Point mutations in a nanobody designed against a DUF1292 protein

The target was a DUF1292 domain-containing protein from Clostridiaceae: METNRLISVINQKGEKVDLEFIDSIKVDGNEYVIAGPKDSNEAYAYKSMIKNGETVYLSIGEGEEFRKVLQKYNQH

The starting binder was a nanobody (VHH): QLQLVESGGGLVQAGGSLRLSCTASGSTYAMGWFRQGPGKEREFVAYINWDGSVIYYADSVKGRFTISRDNAKNTLYLQMNSLKSEDTAVYYCAANSRPYNVDFVWGKGTRVTVSS

Predicted starting complex, target first:
Amino acid sequence: METNRLISVINQKGEKVDLEFIDSIKVDGNEYVIAGPKDSNEAYAYKSMIKNGETVYLSIGEGEEFRKVLQKYNQH
Amino acid sequence: QLQLVESGGGLVQAGGSLRLSCTASGSTYAMGWFRQGPGKEREFVAYINWDGSVIYYADSVKGRFTISRDNAKNTLYLQMNSLKSEDTAVYYCAANSRPYNVDFVWGKGTRVTVSS
């Protein structure tokens, strides 16, 4: 089984955490990765951004951006 | 496992009102209503966060529908006023059981039919 891709994200507390990649989606021209802890049913969204030439994955809060991402992820 | 059970659907004439309820079997954080009309994709209707400080509506229902929740009863509501035939759909309650989780659990839905 070779589907376990770890990515480093920055969580709500500003801490760097390694999570298992699940999916990526685009919403309003922005890219988001969906990732969660190993061996869990948890799935969280992080915004893909470029900082100092590197890709970083940042938490998005629970406002309008989260609502749009949540809607896109749960739509078919 | 979190379970969501919707109620309150039915047949109503255009211009009428209905109130939908959704009871959750456990803790919820983000909750919302979605709907699927005949031959259409499921679409977003309304969203509310844990304490009700963040609420959003689809443009098609703004000013007519009101989402609310009673956390003591683990219940989500959708007050639907000034109903139109285009509101005819199966309405689904959706919620996560962990903060910020994007995977929603879905109810079985409750049918709303708006007749002219």

The site comprised a target helix carrying Glu64, Phe66, Arg67, Leu70, Gln71, Tyr73 and Asn74, the strand residues Ile34 and Tyr44, and loops around Glu42 and Glu62. Binder residues Phe34, Phe44, Tyr47 and Tyr56 lay against the helix, while the third complementarity-determining region (CDR3), including Arg98, Tyr100, Val102 and Phe104, reached across helix, strands and loops. Residues are numbered sequentially along each chain, not by an antibody scheme. All structures and binding changes described here were computed predictions rather than experimental observations.

Mutant 1 introduced p.Tyr56Phe and p.Arg98Gly into the starting binder, and its predicted affinity was far lower. Binder Tyr56 had rested against target Gly63, Glu64 and Arg67 and hydrogen-bonded to the Glu64 backbone, while binder Arg98 had formed a salt bridge with target Glu42. The mutations removed both the hydroxyl and the charge, but the mutant could not be placed reliably, and neither loss could be singled out.

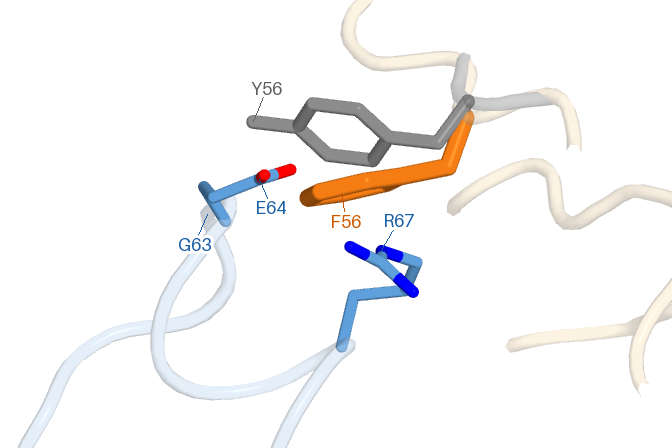
p.Tyr56Phe is overlaid on the earlier pose near target Gly63, Glu64 and Arg67, with the old side chain gray, the new one orange and target residues blue. Only one of the repeated predictions is pictured each time, with dashes for its possible hydrogen bonds; a bond that most other predictions lack is treated as absent in the text.

Mutant 2, p.Tyr100Phe, also had far lower predicted affinity than the start. Binder Tyr100 had touched target Gln12, Tyr44, Gly61 and Glu62. Phenylalanine keeps the ring without its hydroxyl, and a wholly nonpolar ring may have suited these rather polar surroundings poorly, although no dependable model of the complex was available to show this.

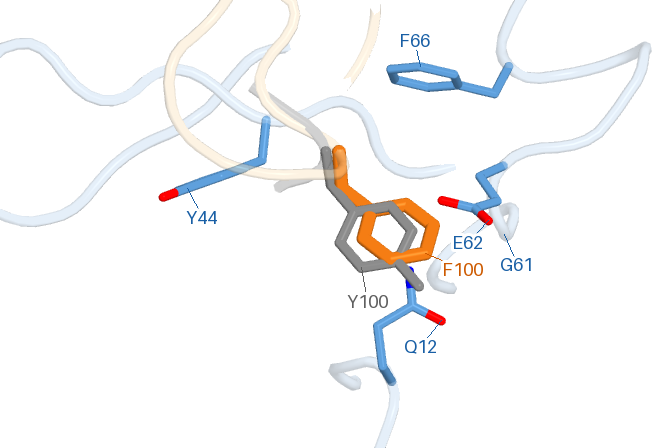
p.Tyr100Phe is overlaid on the earlier pose among target Gln12, Tyr44, Gly61, Glu62 and Phe66.

In mutant 3, p.Asn49Asp and p.Phe104Trp together lowered predicted affinity. Binder Asn49 had hydrogen-bonded to target Glu62, and binder Phe104 had lain against Leu70 and Asn74 on the target helix. Aspartate could have repelled the glutamate, or tryptophan could have crowded the helix, but the mutant's binding geometry was uncertain.

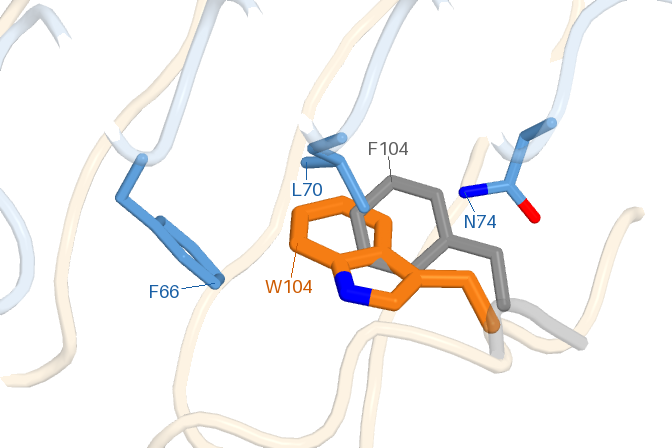
p.Phe104Trp is shown with target Phe66, Leu70 and Asn74.

Mutant 4 paired p.Tyr47Phe with p.Tyr56Glu and left predicted affinity essentially unchanged. Binder Phe47 kept the tyrosine's contacts with target Phe66 and Arg67, suggesting that the hydroxyl was dispensable. Binder Glu56 formed a salt bridge with target Arg67 but sat near the like charge of target Glu64, so attraction and repulsion may have offset each other.

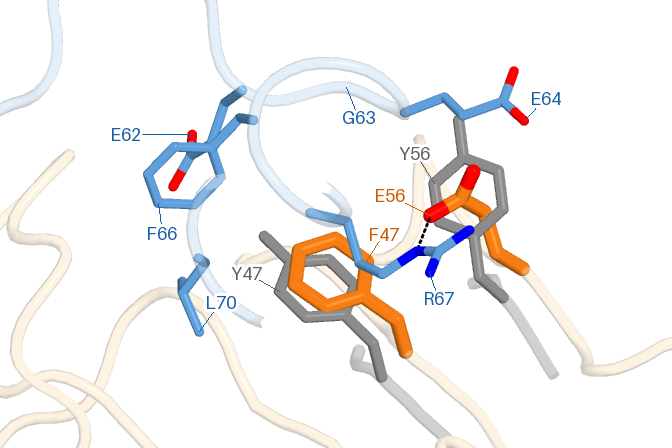
p.Tyr56Glu and p.Tyr47Phe are shown with target Glu62, Glu64, Phe66, Arg67 and Leu70.

With p.Tyr56Arg, mutant 5 was again about level with the start in predicted affinity. Binder Arg56 stayed against target Glu64 and Arg67, exchanging the hydrogen bond to the Glu64 backbone for a salt bridge to its side chain. This end of the helix offered a partner for either charge, each with a like-charged neighbor, which may explain why neither gave an advantage.

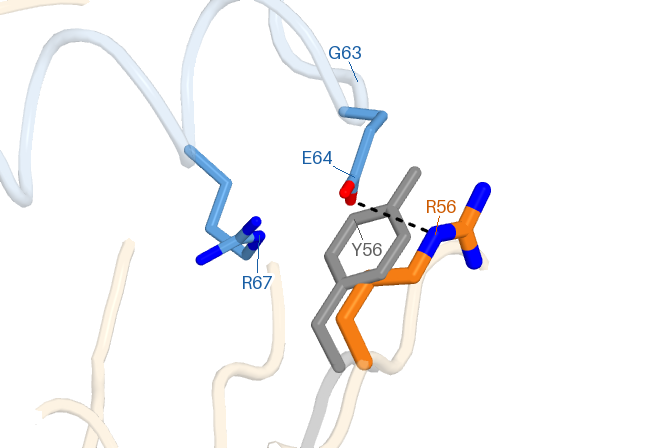
p.Tyr56Arg appears beside target Gly63, Glu64 and Arg67.

Mutant 6 carried p.Phe104His alone, and predicted affinity fell. Binder Phe104 had offered a nonpolar face to target Leu70 and Asn74. The more polar histidine was probably a poorer partner for the leucine, though its own contacts could not be assigned with confidence.

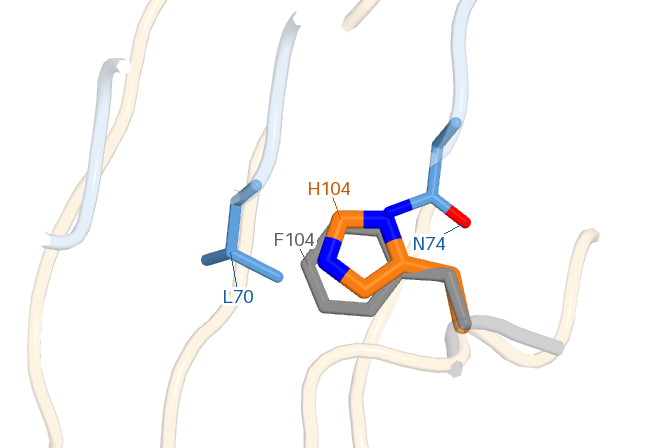
p.Phe104His is shown with target Leu70 and Asn74.

For mutant 7, p.Tyr47Pro, predicted affinity was far lower, and no reliable bound arrangement emerged. The mutation removed the binder ring that had met target Phe66 and Arg67. Proline also lacks a backbone amide hydrogen and may have distorted this framework strand. The starting design remained the running best.

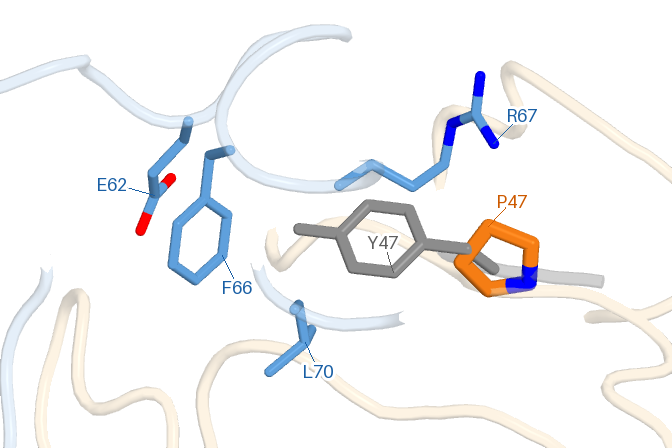
p.Tyr47Pro is shown with target Glu62, Phe66, Arg67 and Leu70.

Mutant 8, p.Tyr100Gly, had higher predicted affinity and became the running best. The tyrosine's packing against target Gln12, Tyr44, Gly61 and Glu62 gave way to a hydrogen bond from the binder Gly100 backbone to target Glu62, and binder Asp103 came into contact with target Tyr73. Glycine may have let CDR3 settle more closely onto the target. Removing the whole side chain thus helped where removing only its hydroxyl had hurt, perhaps because phenylalanine retained the bulk without the polar group.

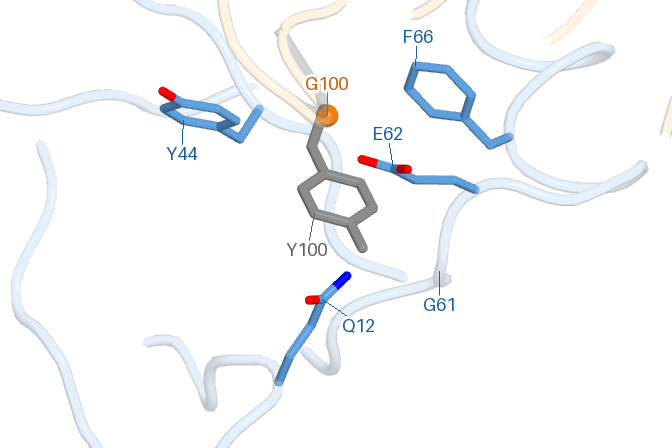
p.Tyr100Gly appears among target Gln12, Tyr44, Gly61, Glu62 and Phe66.

Mutant 9 added p.Asn101Ser and p.Asp103Arg, which raised predicted affinity again. Binder Ser101 kept the asparagine's hydrogen bond to the target Ala43 backbone, added one to target Glu42 and touched target Tyr44. Binder residue 103 left target Tyr73 and, as arginine, bonded to the backbone of target Asn41 and lay against Ala43. Replacing a negative charge with a positive one plausibly suited this acidic loop, although neither mutation was tested alone. Elsewhere, binder Arg98 lost its salt bridge, while binder Tyr56 gained hydrogen bonds to the target backbone at Glu62 and Gly63. Both mutations joined Gly100 in the running best.

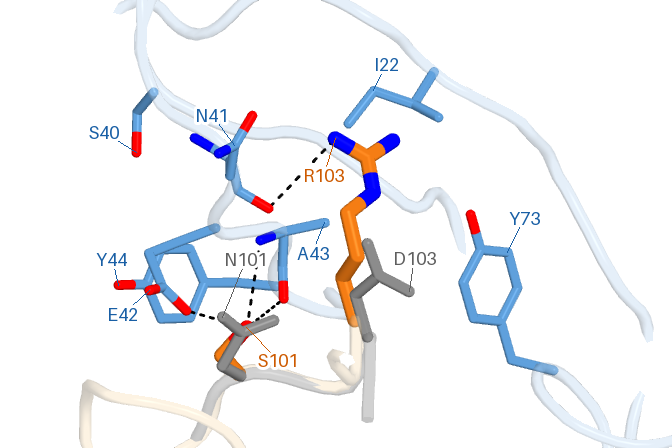
p.Asn101Ser and p.Asp103Arg are shown with target Asn41, Glu42, Ala43, Tyr44 and Tyr73.

Combining p.Tyr56Lys and p.Gly100Ile in mutant 10 gave far lower predicted affinity. The binder could no longer be positioned with confidence. Lysine removed the ring and hydroxyl that had engaged the target around Gly63, and branched isoleucine may have obstructed the backbone approach to target Glu62. Either change could have been responsible.

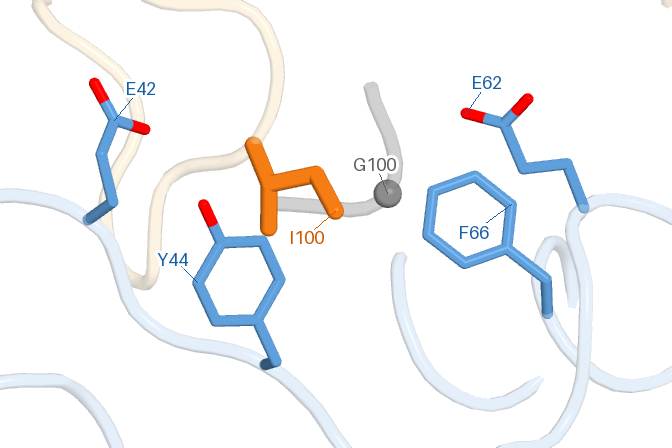
p.Gly100Ile is overlaid on the earlier pose near target Glu42, Tyr44, Glu62 and Phe66.

Mutant 11, with p.Tyr47Phe and p.Gly100Ala, roughly matched the running best in predicted affinity and was not carried forward. Binder Ala100 kept the backbone hydrogen bond to target Glu62 and also pressed against that residue. Binder Phe47 stayed on target Leu70 while exchanging Phe66 for Arg67. The binder Phe104 backbone gained a hydrogen bond to target Asn74, but binder Tyr56 lost its bonds to the target backbone.

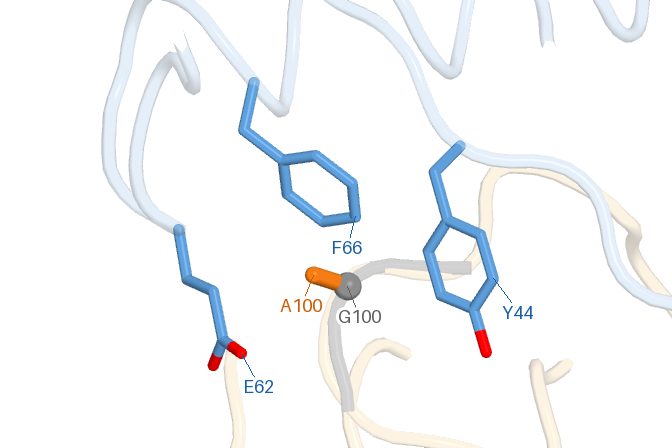
p.Gly100Ala is shown with target Tyr44, Glu62 and Phe66.

In mutant 12, p.Tyr29His and p.Pro99His lowered predicted affinity sharply. Both original binder residues had only grazed the target. His29 made no consistent contact, whereas His99 hydrogen-bonded to target Gln12 and Glu62, and binder Tyr56 shifted its bonding to the target Glu64 backbone. These contacts did not explain so large a drop. The proline or tyrosine may instead have been supporting the shape of the binder's loops.

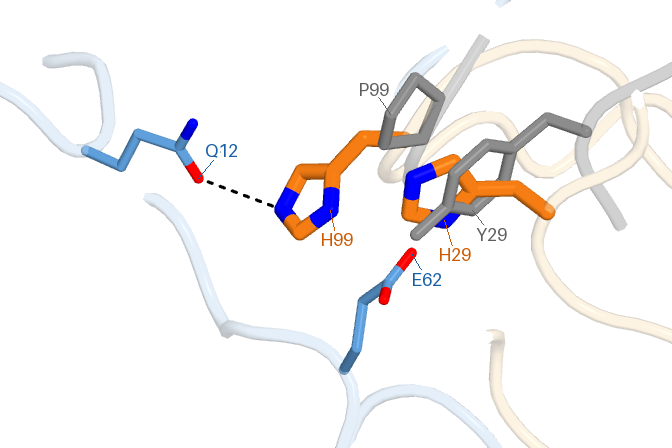
p.Pro99His and p.Tyr29His appear with target Gln12 and Glu62.

Mutant 13 carried p.Gly100Ala by itself, and its predicted affinity was lower than that of the running best. Binder Ala100 touched target Glu62 but this time lacked the backbone hydrogen bond. Binder Tyr56 also lost its bond to that residue, and binder Ser101 left target Tyr44. Alanine had been tolerated alongside Phe47, so the cost of the added methyl group appeared to depend on its context.

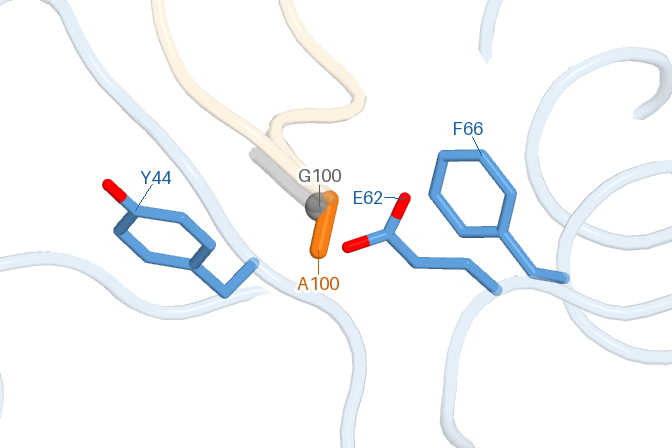
p.Gly100Ala appears beside target Tyr44, Glu62 and Phe66.

With p.Phe104Leu, mutant 14 reached far higher predicted affinity and became the running best. Binder Leu104 touched the same target residues as phenylalanine, Leu70 and Asn74. Binder Tyr47 moved from target Phe66 to Arg67, and binder Tyr56 lost its hydrogen bonds to the target backbone, so the contacts alone did not account for the gain. A compact aliphatic side chain may have fitted the helix surface better than a flat ring, while keeping the hydrophobicity that histidine lacked.

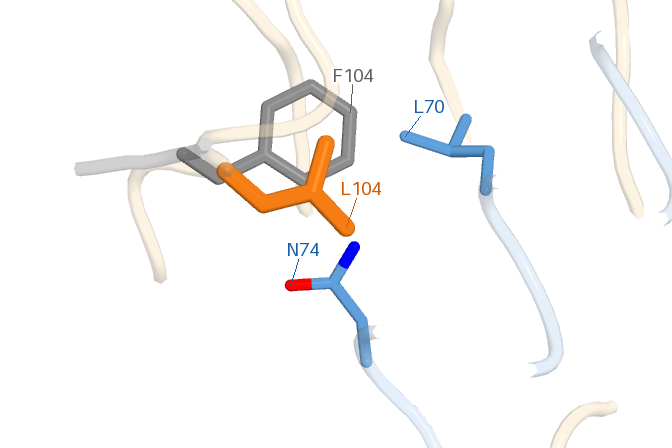
p.Phe104Leu is shown with target Leu70 and Asn74.

Mutant 15 placed p.Tyr47Pro on this new background, where predicted affinity was again far lower. Binder Pro47 still reached target Arg67 but not Leu70, and binder Tyr56 lost its hold on target Arg67. A new contact between binder Val102 and target Phe66 evidently did not compensate. Both proline mutants pointed to a need for the ring, a regular strand backbone or both.

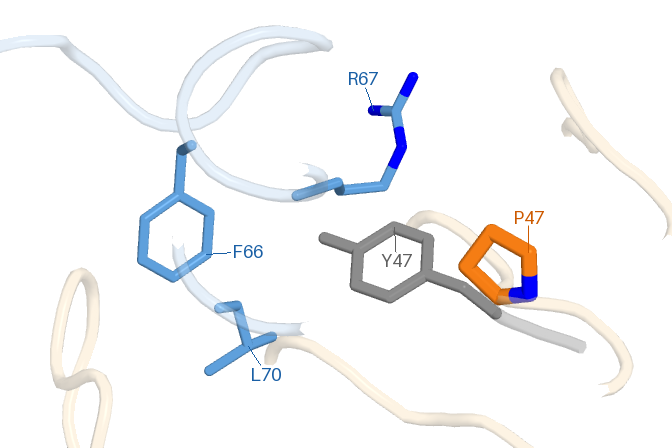
p.Tyr47Pro appears beside target Phe66, Arg67 and Leu70.

Mutant 16 combined p.Pro99Arg with p.Leu104Met; predicted affinity was lower, and neither mutation was kept. Binder Arg99 made a salt bridge with target Glu62, which proline had only brushed, and binder Met104 preserved the contacts with target Leu70 and Asn74. Losing the rigidity of proline or the branched shape of leucine may have outweighed the new charge pair.

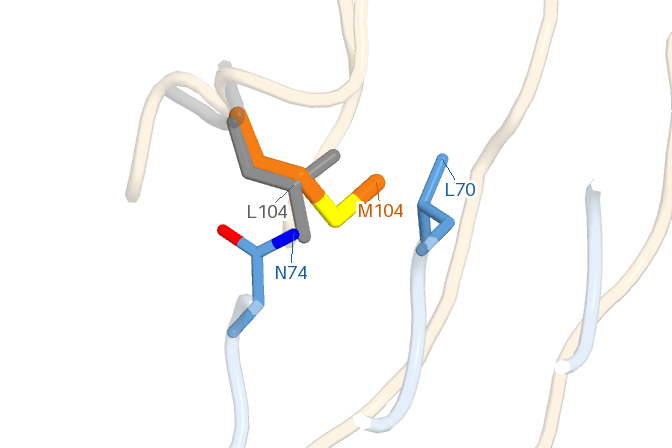
p.Leu104Met is shown with target Leu70 and Asn74.

The best design overall was mutant 14, which carried p.Tyr100Gly, p.Asn101Ser, p.Asp103Arg and p.Phe104Leu. Its interface was modelled with confidence, and its predicted affinity was far higher than that of the start.

Its sequence was: QLQLVESGGGLVQAGGSLRLSCTASGSTYAMGWFRQGPGKEREFVAYINWDGSVIYYADSVKGRFTISRDNAKNTLYLQMNSLKSEDTAVYYCAANSRPGSVRLVWGKGTRVTVSS

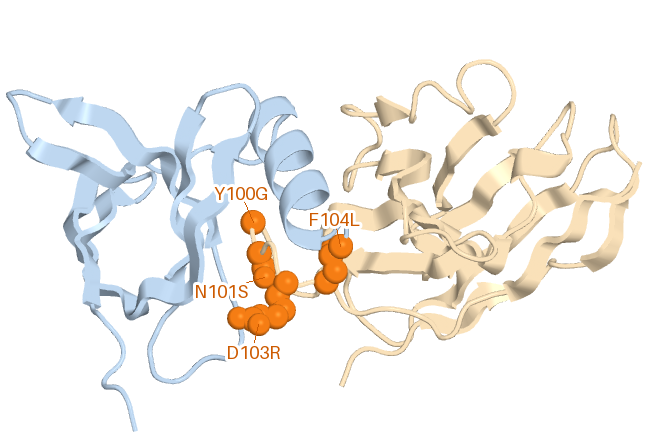
The final complex is shown with the target pale blue, the binder pale orange and the side chains that differ from the start as orange spheres.

Taken together, the predictions favored a binder whose CDR3 met this target through backbone hydrogen bonds and compact hydrophobic side chains. Glycine was preferred at binder position 100, with its backbone bonded to target Glu62. Binder Ser101 and Arg103 were favored as a pair against the target loop from Asn41 to Ala43, and leucine was the best residue tried at binder position 104, over target Leu70 and Asn74. Binder Val102, never varied, sat among target Ile34, Ala43, Leu70 and Tyr73. Along the target helix, binder position 47 accepted either tyrosine or phenylalanine, and position 56 tolerated charged residues on the starting background without benefit.

The predictions disfavored proline at binder position 47, phenylalanine at 100 and histidine at 104, and alanine alone was a poorer choice than glycine at 100. Ile100, Trp104 and replacements of binder Arg98 or Pro99 were also suspect, though each was tested only alongside another mutation. An added salt bridge or hydrogen bond did not by itself ensure higher predicted affinity.